Side-chain replacements in a nanobody against VacJ

The target is VacJ from Betaproteobacteria.

Target sequence: MFEVNRSIALLRPQAPFLAWLKSLPGGIDPQLTLDALSADCNALLIPPAEDADDARRFVQQRYRQLFEAELADWCEDESLWPQNISPNLFQQWFRVEIHSVLTDLVEEPLEREAFAPLDLDGRAE

Starting nanobody, numbered sequentially rather than by an antibody scheme: QLQLVESGGGLVQAGGSMRLSCAASRNIRPLIMGWHRQAPGKQRELVAKIKNFIALYADSVKGRFTISRDNTKNTVYLQMNSLKVEDTAVYYCAAKIPLQSDIYWGQGTQVTVSS

A model of the two together, with the target as the first chain:
Amino acid sequence: MFEVNRSIALLRPQAPFLAWLKSLPGGIDPQLTLDALSADCNALLIPPAEDADDARRFVQQRYRQLFEAELADWCEDESLWPQNISPNLFQQWFRVEIHSVLTDLVEEPLEREAFAPLDLDGRAE
Amino acid sequence: QLQLVESGGGLVQAGGSMRLSCAASRNIRPLIMGWHRQAPGKQRELVAKIKNFIALYADSVKGRFTISRDNTKNTVYLQMNSLKVEDTAVYYCAAKIPLQSDIYWGQGTQVTVSS
Repeated sequence: MFEVNRSIALLRPQAPFLAWLKSLPGGIDPQLTLDALSADCNALLIPPAEDADDARRFVQQRYRQLFEAELADWCEDESLWPQNISPNLFQQWFRVEIHSVLTDLVEEPLEREAFAPLDLDGRAE
Repeated sequence: QLQLVESGGGLVQAGGSMRLSCAASRNIRPLIMGWHRQAPGKQRELVAKIKNFIALYADSVKGRFTISRDNTKNTVYLQMNSLKVEDTAVYYCAAKIPLQSDIYWGQGTQVTVSS
């Protein structure tokens, strides 16, 4: 087992996000529940969390990039996105759940691959 | 660079079944994978999309088509059942990298449904 110099933040979708998904044209499964959507939510490696409020703040400072990434995963038509993406809206649509201890059970070293954008626009603030 | 190669298309009788495959040149685990189609004289339309373990379907194929992925083989599938003449199109595999706007496309595979 290995200790890791990271903590984890889970970006758990909330009811407004699920309602938005169900509102999209083309149809998502109307029986999709919040529990099912959240069962495999986005997990973010963050600096070691000694203070949960500081860890949440670290994530919340990146709200626009994270929010837009979640929206773009399901709908590339930005005209269907919420109009005023803000820190407050992010906090209503996602709950940031902090887990301070991360234990690596895998013998092979952790590998990272960078995503090099082909055309970096102004959204990567 | 990401390359996508579709296979499995062809001619099928209405009411029949067909399975499309899309092999990717890299690990698809972090990618959003999908199938789109374009019939003659029509715009390309989404057929199915899969993110993690959650699938999204166009209303026209819901209940008849199933998207799935095998991350160990870097392959995504489209199982098409109860095929209709209206399903005749070129089917394209699509992949999207998170945080990027670009969509990567395969060259397409023809599906023809005869009555």

All structures and binding effects here are computed, and would need experiments to confirm them.

Mutant 1. The nanobody takes leucine in place of Asn52 in CDR2 and valine in place of Ile103 in CDR3. Asn52 rests against the target's Asp40 and hydrogen-bonds to its backbone, while Ile103 leans on the target's Glu76. Once both replacements are introduced, predicted binding is neither tighter nor weaker, so the starting design remains the parent, the best design so far. The pose shifts, leucine meets Asp40 without the hydrogen bond, and the shorter valine loses Glu76. Neither lost contact seems essential.

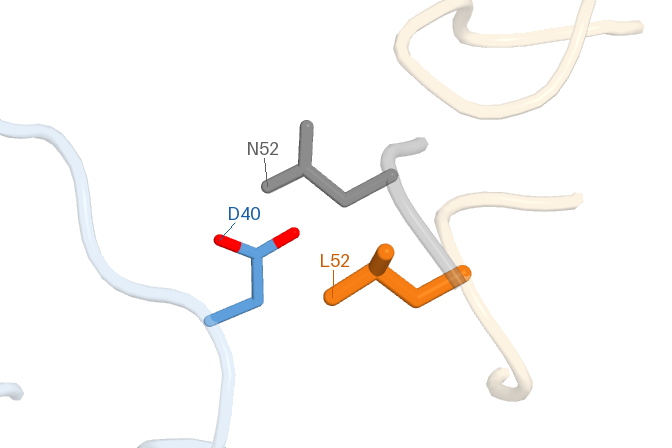
Leucine (orange) in place of binder Asn52 (gray), with target Asp40 (blue). Throughout, dashed lines are the polar contacts of just the one model drawn; the discussion ignores those that don't recur across predictions.

Mutant 2. Arginine goes in place of Pro30 in CDR1 and leucine in place of Ile97 in CDR3, where both old residues lie against the target's Phe115. The way I read the prediction, the pair is a non-event for binding and is set aside. Arginine only grazes Phe115 and Leu97 has no lasting contact. The binder's Leu99 may compensate, picking up Phe115 and a backbone hydrogen bond with the target's Leu118.

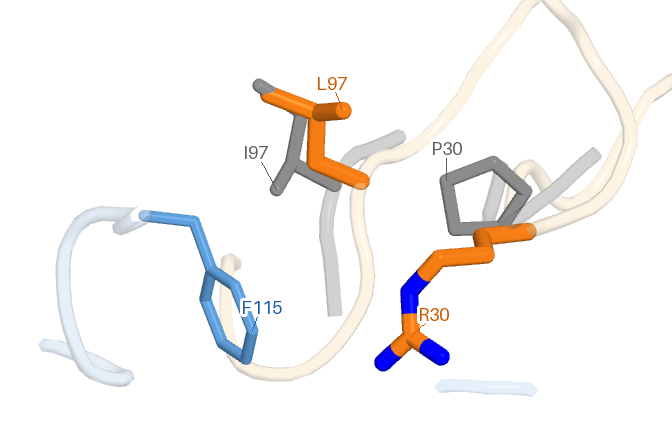
Leucine in place of binder Ile97 and arginine in place of Pro30, with target Phe115.

Mutant 3. Lysine stands in place of Gln100, a CDR3 residue that brushes the target's Phe115 and Ala116. This variant's predicted affinity comes out even with the parent, which stays. Lysine finds no steady partner, so its added charge probably faces water.

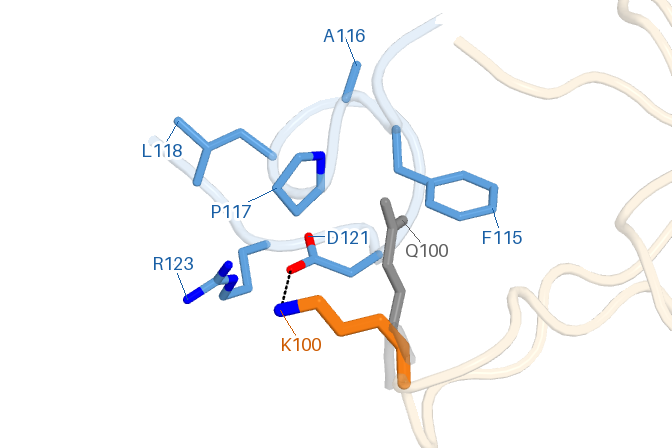
Lysine in place of binder Gln100, with target Phe115 through Leu118, Asp121 and Arg123.

Mutant 4. Leucine in place of the binder's Asn52 now comes with phenylalanine in place of Tyr104 in CDR3. The asparagine hydrogen-bonds to the target's Asp40 backbone, and the tyrosine skims its Leu118. Modelling places the pair level with the parent, and neither is kept. Leucine again touches Asp40 without bonding, Phe104 has no stable contact, and the binder's Pro30 leaves the target's Phe115. The hydrogen bond again looks dispensable.

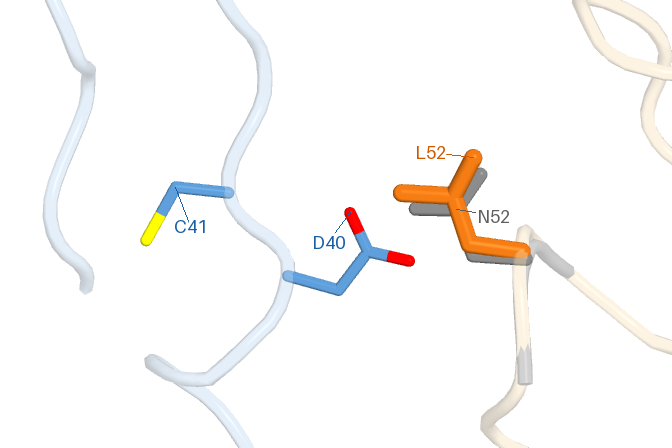
Leucine in place of binder Asn52, with target Asp40 and Cys41.

Mutant 5. CDR2 receives tyrosine in place of Leu56, which sits against the target's helical Trp74. With tyrosine introduced, the nanobody is expected to bind about as before, and the parent stands. The larger ring reaches the target's Leu32 and Leu37 as well as Trp74. However, the binder's Lys49 loses its hydrogen bond to Trp74, its Lys51 comes off that residue, and its Ile54 trades Leu37 for the target's Ala39. Gains and losses plausibly cancel.

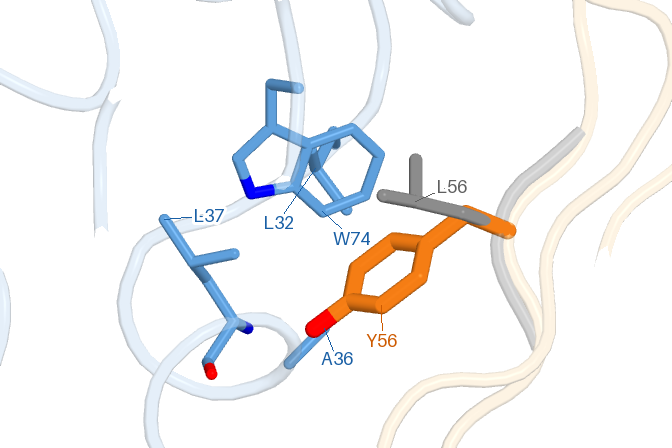
Tyrosine in place of binder Leu56, the old binder overlaid on the new pose, with target Leu32, Ala36, Leu37 and Trp74.

Mutant 6. CDR2 gets leucine in place of Ile54, which contacts the target's Leu37, and glycine in place of Ala58, which grazes its Gly26. As I see it, the computed effect is negligible, so the parent is unchanged. In a shifted pose, leucine spans the target's Leu32, Leu37 and Trp74, while glycine brushes its Gly26 and Gly27. Leucine suits this greasy patch, though glycine's flexibility might offset any benefit.

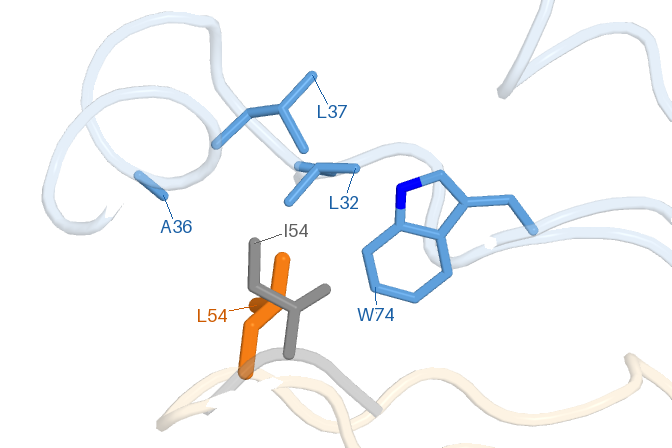
Leucine in place of binder Ile54, with target Leu32, Ala36, Leu37 and Trp74.

Mutant 7. Phenylalanine goes in place of Arg26, a CDR1 residue in glancing contact with the target's Phe115. Set against the parent, predicted affinity comes out even, and the replacement is dropped. The new ring finds no regular partner, the pose moves, and the binder's Lys96 leaves the target's Ala72. Position 26 seems too peripheral for aromatic stacking.

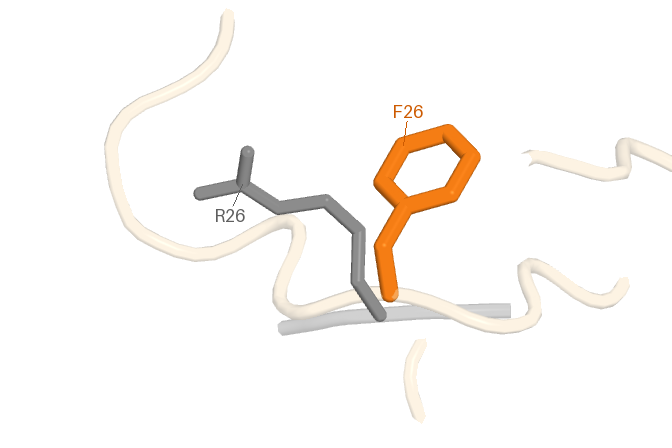
Phenylalanine in place of binder Arg26, the old binder overlaid on the new pose, with no target residue near enough to draw.

Mutant 8. The binder has isoleucine in place of Gln100, which lightly touches the target's Phe115 and Ala116. The calculation puts it level with the parent, which is retained. Isoleucine only skims Ala116 in an altered pose, and the binder's Pro30 loses Phe115. A hydrophobic side chain pays off when buried, and this one apparently buries little.

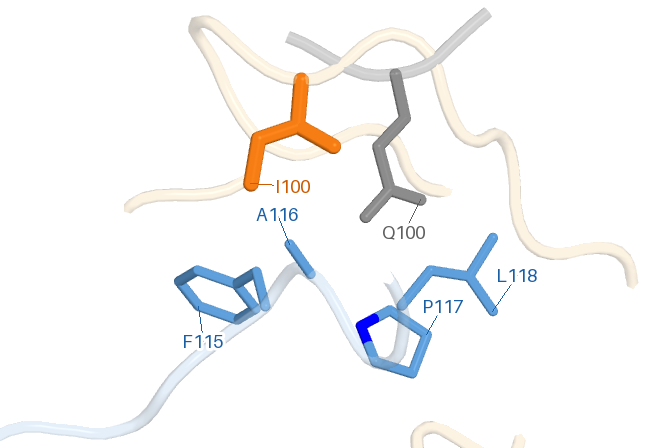
Isoleucine in place of binder Gln100, with target Phe115, Ala116, Pro117 and Leu118.

Mutant 9. Phenylalanine in place of Tyr57 removes a hydroxyl from a CDR2 residue that grazes the target's Gly27. Once it is introduced, modelled binding is no tighter and no weaker, so tyrosine stays. Phe57 makes only faint contact with the target loop from Gly27 to Asp29, suggesting that the hydroxyl adds little.

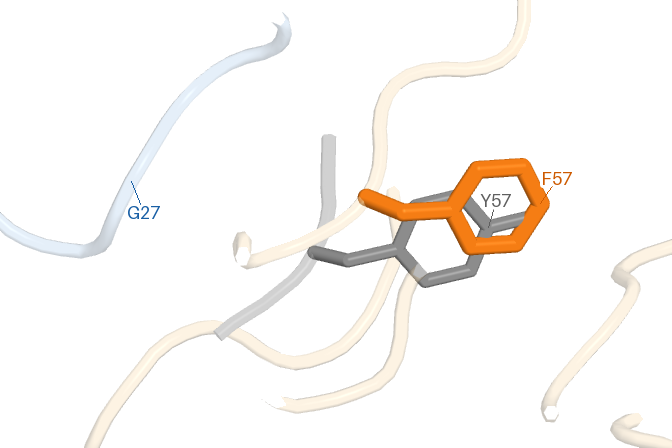
Phenylalanine in place of binder Tyr57, with target Gly27.

Mutant 10. Lysine in place of the binder's Tyr57 puts a charge at that same light contact with the target's Gly27. To my eye, the prediction is a draw, and the parent carries on. The pose changes, and lysine merely brushes the target's Gly27, Ile28 and Asp29. No salt bridge forms with Asp29, which may be why the charge earns nothing.

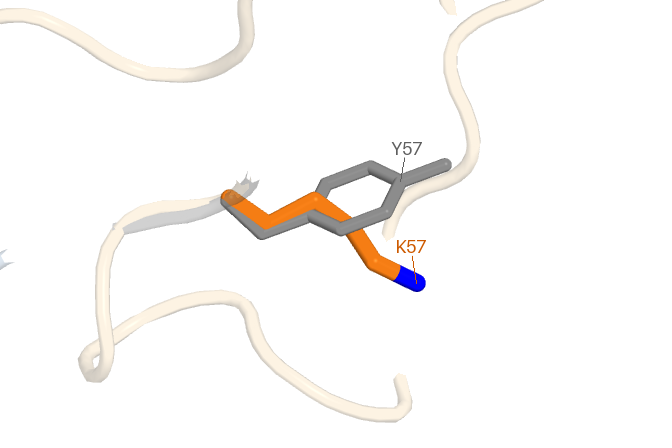
Lysine in place of binder Tyr57, the old binder overlaid on the new pose, with no target residue close enough to show.

Mutant 11. Glycine in place of the binder's Arg26 strips the side chain from a residue that just reaches the target's Phe115. Its computed affinity comes out even with the parent's, and it is not adopted. Glycine makes no lasting contact. With arginine, phenylalanine and glycine faring alike, this position probably contributes little.

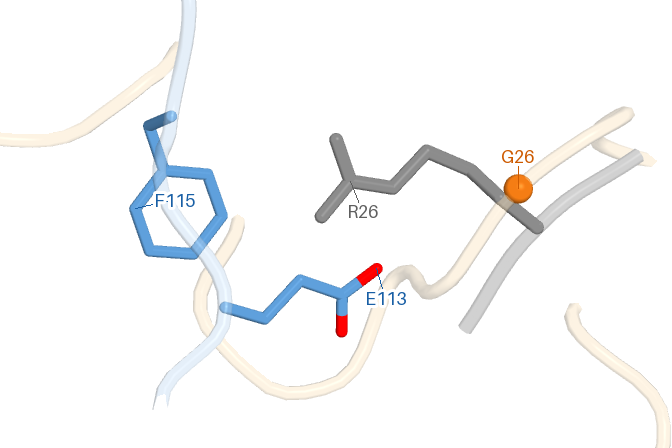
Glycine in place of binder Arg26, with target Glu113 and Phe115.

Mutant 12. The nanobody carries serine in place of Tyr57, at the edge of the target's Gly27. Modelling ranks it alongside the parent, which stays. Serine still grazes Gly27, but the pose shifts, separating binder Pro30 from target Phe115 and binder Lys96 from target Ala72. The hydrogen bond from binder Lys49 to target Trp74 also goes. Position 57 evidently does not need a ring.

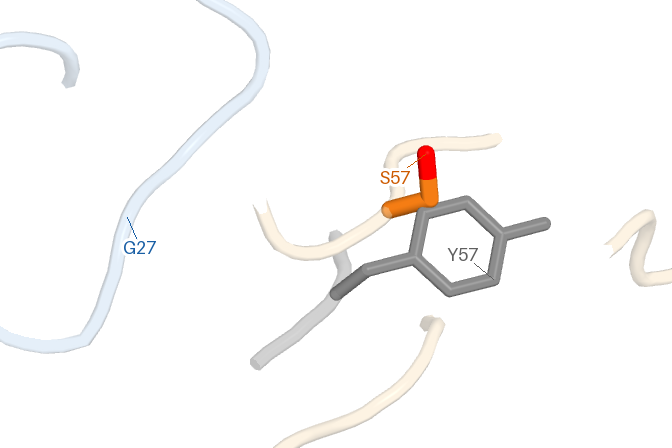
Serine in place of binder Tyr57, with target Gly27.

Mutant 13. CDR3 takes leucine in place of Ile97 and tyrosine in place of Ile103, whose side chains rest on the target's Phe115 and Glu76 respectively. Once these are introduced, the nanobody is predicted to bind more tightly, and it becomes the parent. Leu97 has no steady contact, while Tyr103 lies against Glu76 and hydrogen-bonds to it. In the shifted pose, the binder's Ile54 gains the target's Ile28 and Leu32, and its Tyr57 bonds backbone to backbone with the target's Gly27. Binder residues Pro30, Phe53 and Lys96 lose their packing. Tyrosine is a natural partner for a carboxylate, and Leu97 brought no gain as part of mutant 2, but neither replacement is tested alone, so the credit belongs to the pair.

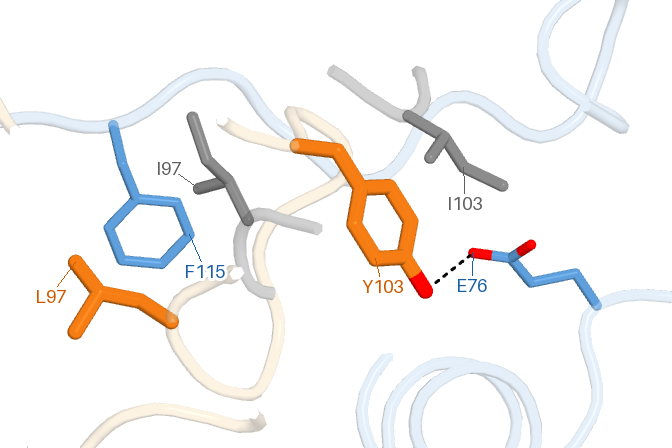
Tyrosine in place of binder Ile103 and leucine in place of Ile97, with target Glu76 and Phe115.

Mutant 14. Tryptophan goes in place of Lys51 in CDR2 and tyrosine in place of Asp102 in CDR3. The lysine forms salt bridges with the target's Glu70 and Asp73 and lies along Asp73 and Trp74, while the aspartate brushes the target's Ala116. The way I see it, the pair is a predicted loss for binding, and it is discarded. Tryptophan keeps only Trp74, and tyrosine meets the target's Pro117 and hydrogen-bonds to its Leu118 backbone. The pose shifts, adding some contacts but breaking hydrogen bonds to the target's Gly26 and Gly27. Swapping a positive charge for bulk beside an acidic helix is a plausible cause, though Tyr102 could share the blame.

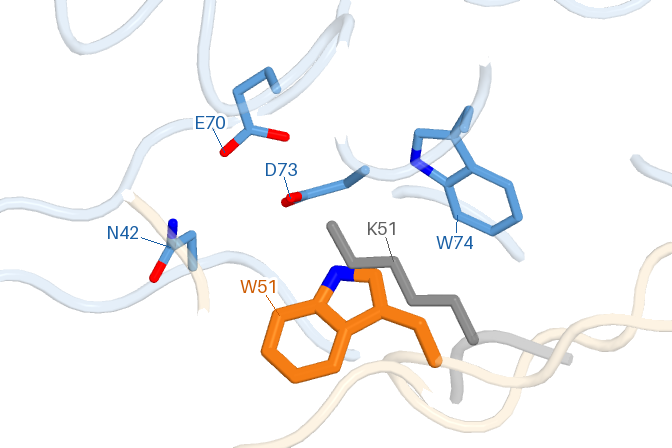
Tryptophan in place of binder Lys51, with target Asn42, Glu70, Asp73 and Trp74.

Mutant 15. CDR2 gets threonine in place of Phe53, which has no stable target contact in the current parent. The variant's predicted affinity comes out ahead, and it is carried forward. Threonine has no stable contact either, although the binder's Lys62 now settles against the target's Gly27. The contacts do not readily explain the gain; a small polar residue may simply suit the loop better.

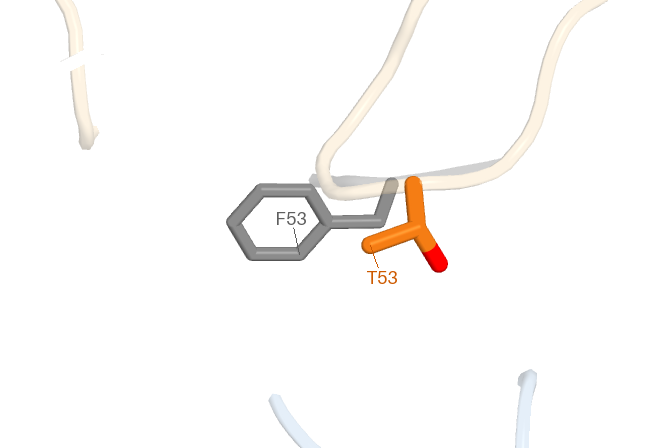
Threonine in place of binder Phe53, with no target residue near enough to draw.

Mutant 16. CDR1 receives tyrosine in place of Arg29, which forms a salt bridge with the target's Asp40. The prediction places this mutant far above the parent, and it takes over that role. Tyrosine only skims Asp40. Elsewhere, binder Ser101 gains a hydrogen bond to the target's Ala116 backbone, binder Lys51 loses its salt bridge to target Asp73, and binder Asn52 eases off Asp40. These changes hardly account for so large a gain. Exposed salt bridges are often worth little, and releasing this one may let CDR3 sit better.

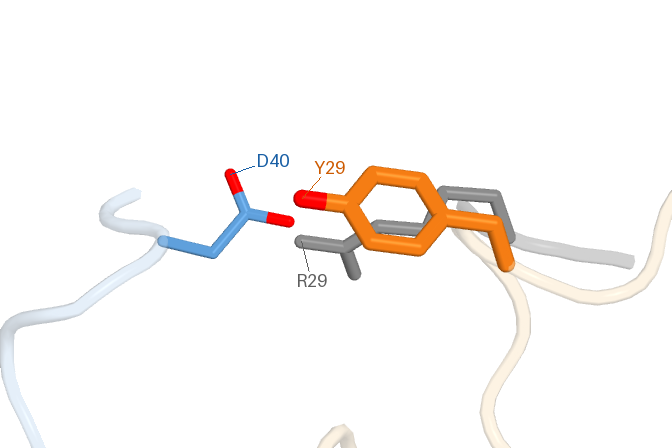
Tyrosine in place of binder Arg29, with target Asp40.

Mutant 17. Alanine stands in place of the binder's Tyr57, which now shares a backbone hydrogen bond with the target's Gly27. With alanine introduced, expected binding is neither stronger nor weaker, and the parent keeps tyrosine. The bond survives, although binder Lys62 loses its own to the target's Gly26. A main-chain contact needs no particular side chain, which fits the earlier tolerance of phenylalanine, lysine and serine.

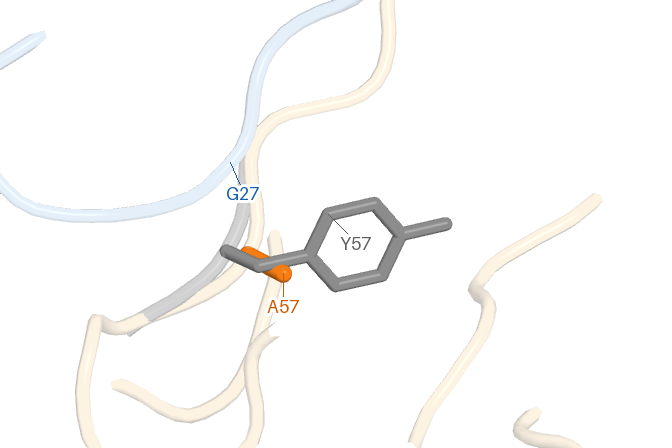
Alanine in place of binder Tyr57, with target Gly27.

Mutant 18. Leucine goes in place of both Ala55 in CDR2 and Gln100 in CDR3. The alanine grazes the target's Gly27 to Asp29, and the glutamine now rests on its Phe115. I read the computed result as a loss for binding, so the parent stays. Each leucine keeps its predecessor's contacts, and the binder's Asp102 gains Phe115, leaving the decline unexplained. Position 100 tolerated isoleucine in an earlier parent, which points tentatively to bulk at 55, but neither replacement is isolated.

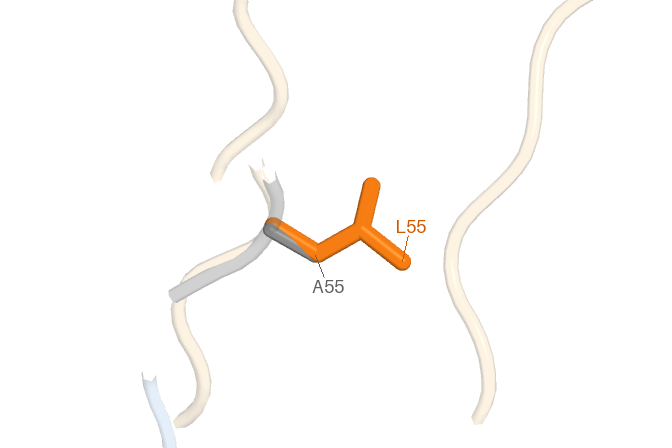
Leucine in place of binder Ala55, with no target residue close enough to show.

Mutant 19. The binder takes glycine in place of Asn52, which brushes the target's Ala39 and Asp40, and alanine in place of Tyr103, which touches and hydrogen-bonds to its Glu76. Modelling places the pair level with the parent, and it is not kept. Glycine has no steady contact, alanine only grazes the target's Pro117, and binder Ser101 loses a hydrogen bond to target Ala116. Meanwhile the binder's Leu97 and Tyr104 gain the target's Phe115, and its Asp102 gains Pro117. This repacking of CDR3 may make up for losing Glu76.

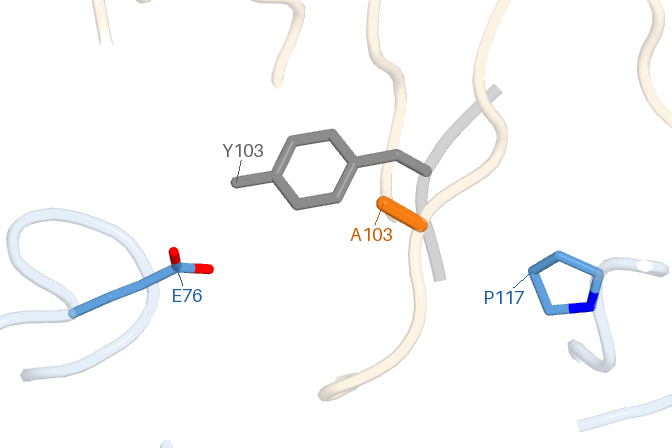
Alanine in place of binder Tyr103, with target Glu76 and Pro117.

The best design overall is mutant 16, which ranks far above the start and has a confidently predicted interface. It carries tyrosine in place of Arg29, threonine in place of Phe53, leucine in place of Ile97 and tyrosine in place of Ile103.

Final sequence: QLQLVESGGGLVQAGGSMRLSCAASRNIYPLIMGWHRQAPGKQRELVAKIKNTIALYADSVKGRFTISRDNTKNTVYLQMNSLKVEDTAVYYCAAKLPLQSDYYWGQGTQVTVSS

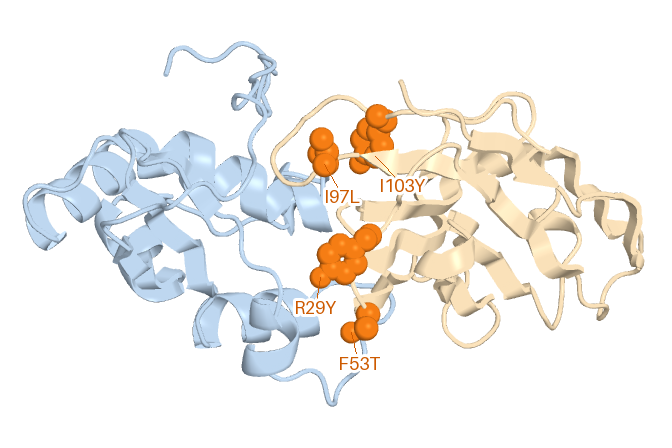
The final complex, with the target pale blue, the binder pale orange and side chains that differ from the start as orange spheres.

The predictions favor a binder that covers the target's acidic helix and the hydrophobic patch beside it. In the final model, binder Lys49 hydrogen-bonds to the target backbone at Asp73 and Trp74, binder Lys51 lies on Trp74, and binder Lys96 pairs with Asp73. Aliphatic side chains supply further packing: binder Ile54 against target Ile28, Leu32, Leu37 and Trp74, binder Ile32 against Asp73, and binder Leu99 against target Asn42, Ala69 and Glu70.

The target's loops are held largely through their backbones, at Gly26 and Gly27 by the binder's Tyr57, Asp59 and Lys62, and at Ala116 by its Ser101. Binder Gln100 adds packing against target Phe115.

On the binder, the clearest predicted preferences are tyrosine over arginine at 29 and threonine over phenylalanine at 53, though neither makes a firm contact. Leu97 with Tyr103 is favored as a pair, yet the tyrosine's bond to the target's Glu76 appears replaceable. Binder positions 26, 52 and 57 tolerate everything tried. The predictions favor keeping lysine at 51 and a small residue at 55, and avoiding the bulkier combinations of Trp51 with Tyr102 and Leu55 with Leu100.